Nanobody substitutions at a binding site on FtsZ

The target is the cell division protein FtsZ from Avibacterium: MNDTLLISVLGIGTYGTKALHMIMDKMQKNDQDDMFITAPNSNEFAFYAIDNDKDVLNSSNAQDSLLLSDELNQESLADQQVEEKLCQMVGDSDFVILVSAVGGNTSSMVIAAVAERLNAMKIPMAAVVVKPFDFEGQKRINNAEIAISKLEKLVTTLKVLNNNEVIAKTDNQPSKQLFAQADSELVEFVLSFSEKHFIA

The starting binder is a nanobody: EVQLVESGGGLVQAGGSLRLSCAASGFTFSKSQMYWYRQAPGKQRVVVASISSRDYSIYSNSVKGRFTISRDNAKNTVYLQMNSLKPEDTAVYYCARRVRRSRGSDFHWGQGTQVTVSS

Residues are numbered sequentially along each chain. The site centres on the FtsZ helix spanning Gln80 to Val90, the following loop through Asp94, and the neighbouring stretch from Ala120 to Pro124. The nanobody's CDR2 reaches all three, while CDR1 meets the helix and loop, and CDR3 touches target Gln88 and Leu6. All structures and outcomes here come from computation, not measurement.

1. R54F comes out behind the starting design in the prediction. In CDR2, Arg54 hydrogen-bonds to the backbone of target Ser93 and Lys122. Phenylalanine rests against target Ile123 and Pro124 but cannot make those bonds, which suggests that this position needs a polar group.

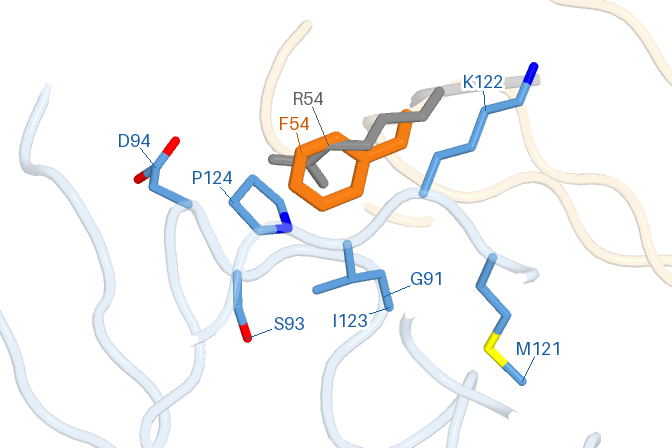
R54F beside target Ser93, Lys122, Ile123 and Pro124, with the old side chain gray, the new one orange and target residues blue. These views use one predicted model apiece and draw its polar contacts as dashes; the text counts only contacts that most of the models share.

2. R54H comes out far ahead in the prediction and becomes the working design. Histidine preserves the bonds to the backbone of target Ser93 and Lys122 and still packs against Ile123. Binder Lys31 gains a salt bridge to target Asp94 and a bond to the Thr4 backbone, and binder Gln33 bonds to the target's Cys87 backbone, although binder Asn61 releases target Gln80. The benefit may lie in these surrounding adjustments.

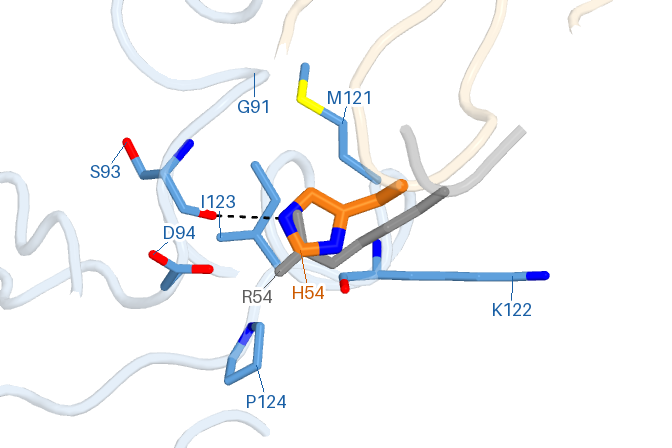
R54H beside target Ser93, Asp94, Lys122 and Ile123.

3. Y56I falls far behind the working design in the prediction. Tyr56 in CDR2 hydrogen-bonds to target Glu83 while lying against Glu83, Ala120 and Met121. The variant cannot be placed reliably, so its contacts are unknown, but isoleucine plausibly lacks both the reach and the hydroxyl that this patch favors.

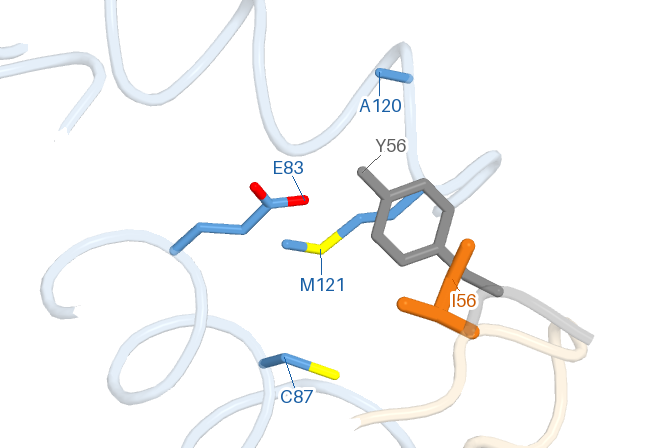
Y56I near target Glu83, Cys87, Ala120 and Met121.

4. The prediction puts Y56L/R100Y far behind. The pair removes Tyr56 along with Arg100 of CDR3, which in the working design forms a salt bridge with target Asp92, bonds to Tyr48 and the Met89 backbone, and packs against Leu6. No dependable arrangement emerges for the variant, and the loss cannot be divided between the substitutions.

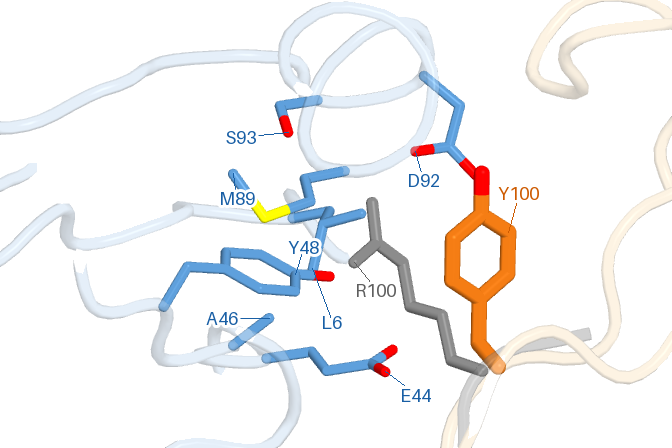
R100Y, laid onto the earlier design's pose, near target Leu6, Tyr48, Met89 and Asp92.

5. Y56M/R101H also comes out far behind in the prediction. Binder Arg101 bonds to target Gln63 through its backbone, which histidine could in principle do too. Suspicion therefore falls on the missing tyrosine, though the substitutions are not separated and the modelled complex is too uncertain to show new contacts.

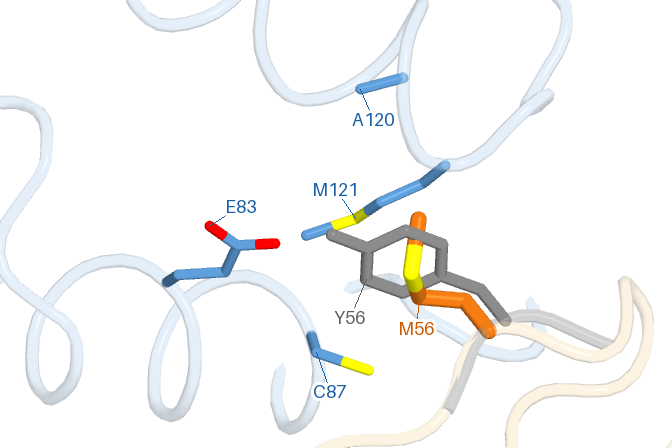
Y56M near target Glu83, Ala120 and Met121.

6. Y59N/R98K comes out ahead in the prediction, and both substitutions are carried forward. In CDR2, Asn59 keeps the tyrosine's backbone bond to target Gln80. In CDR3, Lys98 retains the arginine's bonds to the backbone of target Gln88 and Met89, but its salt bridge goes to Asp92 instead of Asp64. Binder Lys31 loses its links to target Thr4 and Asp94. The new charge pairing may help, but neither substitution is tested alone.

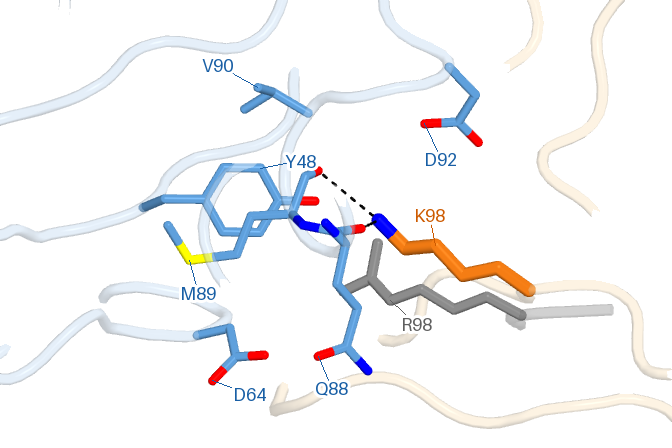
R98K among target Asp64, Gln88, Met89 and Asp92.

7. S105F moves ahead in the prediction and joins the working design. Ser105 in CDR3 only grazes target Asp64 and Gln88, whereas phenylalanine lies against Gln88, probably covering more of the helix surface. Binder Lys31 and Ser102 gain bonds to target Thr4 and Lys29 respectively, while binder Gln33 and Lys98 give up bonds to the helix backbone.

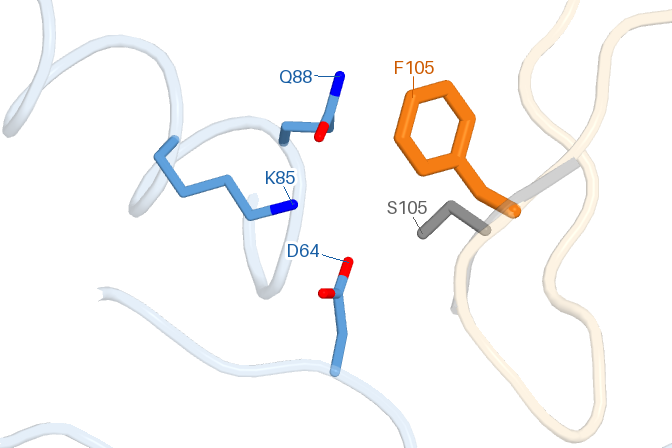
S105F beside target Asp64, Lys85 and Gln88.

8. R101M comes out level in the prediction and is not kept. Either side chain at this CDR3 position merely brushes target Asp34 and Gln63, so the positive charge appears to contribute little.

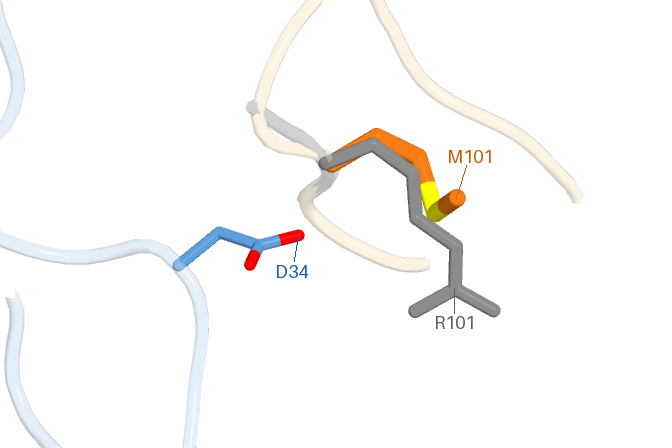
R101M near target Asp34.

9. R100Y, now alone, comes out behind in the prediction. Binder Arg100 pairs with target Asp92 and bonds to Tyr48, Ser93 and the Met89 backbone. Tyrosine still touches target Leu6 and hydrogen-bonds to Asp92, but the salt bridge and the other bonds disappear. A neutral hydroxyl seems a poor replacement for a charged guanidinium group that donates in several directions.

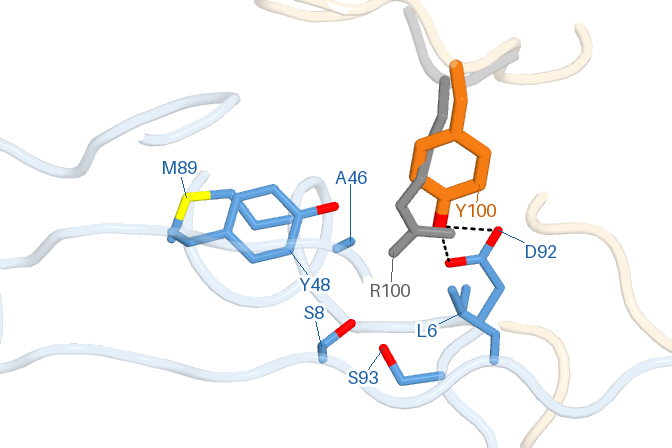
R100Y among target Leu6, Tyr48, Met89, Asp92 and Ser93.

10. With G104T, the design drops behind in the prediction. Gly104 in CDR3 makes a backbone-to-backbone hydrogen bond with target Gln63, which threonine scarcely contacts. A branched side chain may prevent the close approach or loop shape required, and new bonds from binder Gln33 and Lys98 do not make up the difference.

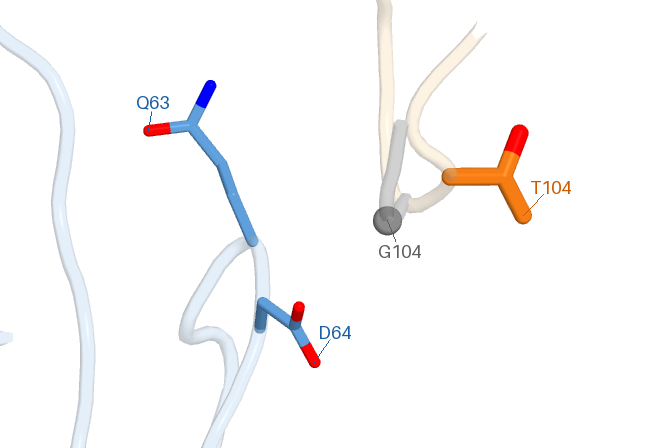
G104T beside target Gln63 and Asp64.

11. S53T/H54R finishes about even in the prediction, leaving the working design unchanged. Binder Thr53 reproduces the serine's contacts with target Gly91 and Asp92. Binder Arg54 bonds to the backbone of target Asp94 and Lys122, where histidine engages Ser93 and Lys122. Histidine's large earlier advantage is not seen in this setting, and the contacts do not clearly explain why.

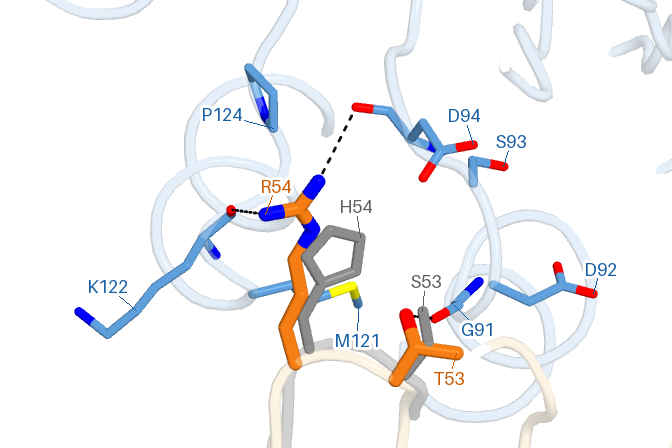
S53T/H54R beside target Gly91, Asp92, Ser93, Asp94 and Lys122.

12. S53T by itself also comes out level in the prediction, so serine stays. Both CDR2 residues bond to the backbone of target Gly91 through their own backbone and hydroxyl, and both pack against Asp92. The added methyl group apparently makes little difference.

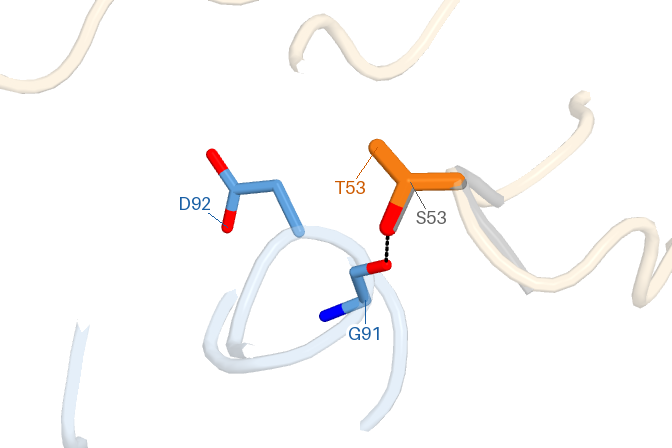
S53T beside target Gly91 and Asp92.

13. The prediction places G104K behind. The glycine's backbone bond to target Gln63 is lost, and lysine finds no lasting partner despite the nearby target Asp64. Since threonine also trails, glycine's small size or flexibility is probably what suits this position.

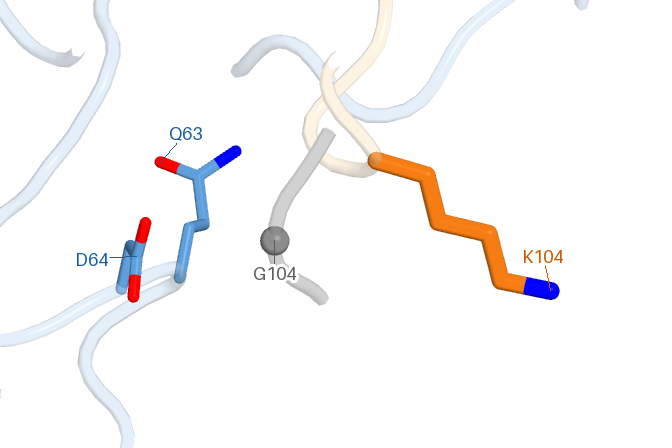
G104K beside target Gln63 and Asp64.

14. Y56K comes out far behind in the prediction. Lysine forms a salt bridge with target Glu83 but loses the tyrosine's packing against Glu83, Ala120 and Met121, and binder His54 lets go of the target's Lys122 backbone. Complementary charge seems unable to replace the ring's broad contact.

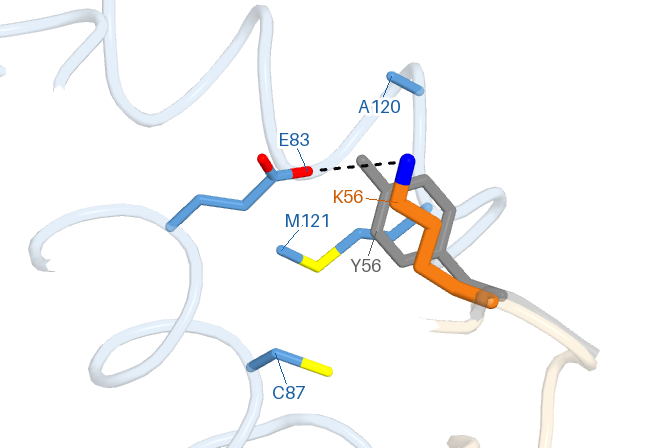
Y56K near target Glu83, Ala120 and Met121.

15. Q33I roughly ties with the working design in the prediction and is not adopted. Gln33 in CDR1 bonds to the backbone of target Cys87 and touches Gly91, while isoleucine packs against Gln88, Gly91 and Asp92. The wider packing may offset the lost hydrogen bond.

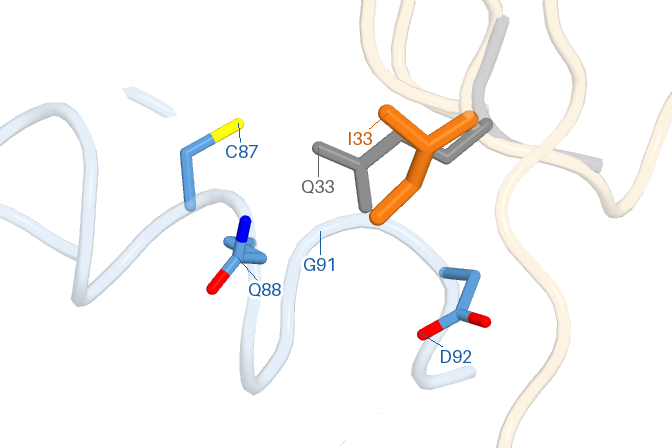
Q33I among target Cys87, Gln88, Gly91 and Asp92.

16. F105K ends up behind in the prediction. Both side chains lie against target Gln88, but a flexible, charged lysine may cover it less well than a flat ring. Contacts also shift elsewhere, with binder Arg100 losing its bond to target Tyr48 and gaining one to the Asp92 backbone, so the cause may not be purely local.

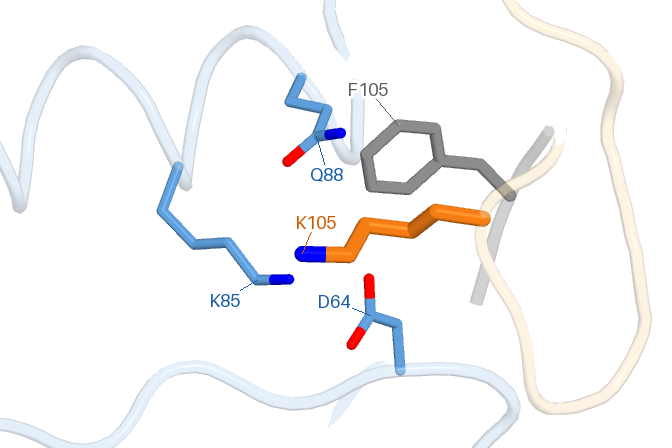
F105K beside target Asp64, Lys85 and Gln88.

The best design of the series carries R54H/Y59N/R98K/S105F and comes out far ahead of the start in the prediction, with a confidently modelled interface. Its sequence is: EVQLVESGGGLVQAGGSLRLSCAASGFTFSKSQMYWYRQAPGKQRVVVASISSHDYSINSNSVKGRFTISRDNAKNTVYLQMNSLKPEDTAVYYCARKVRRSRGFDFHWGQGTQVTVSS

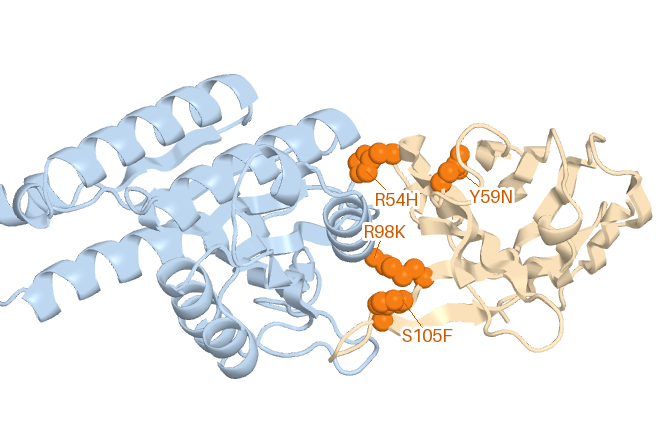
The final complex, with FtsZ pale blue, the nanobody pale orange and the side chains that differ from the start as orange spheres.

For this target, the predictions favor a binder that combines aromatic packing with hydrogen bonds to exposed backbone. In CDR2, that means Tyr56 against target Glu83, Ala120 and Met121, a small hydroxyl residue at position 53, and a hydrogen-bond donor at 54, with histidine preferred to arginine in one setting. In CDR3, they favor Arg100 at target Asp92, glycine at 104 and phenylalanine at 105. Binder Lys98 also pairs with target Asp92, though its advantage is seen only together with Y59N. Binder positions 33 and 101 tolerate the hydrophobic replacements tried. The predictions weigh most heavily against replacing Tyr56, and also against phenylalanine at 54, tyrosine at 100, threonine or lysine at 104, and lysine at 105.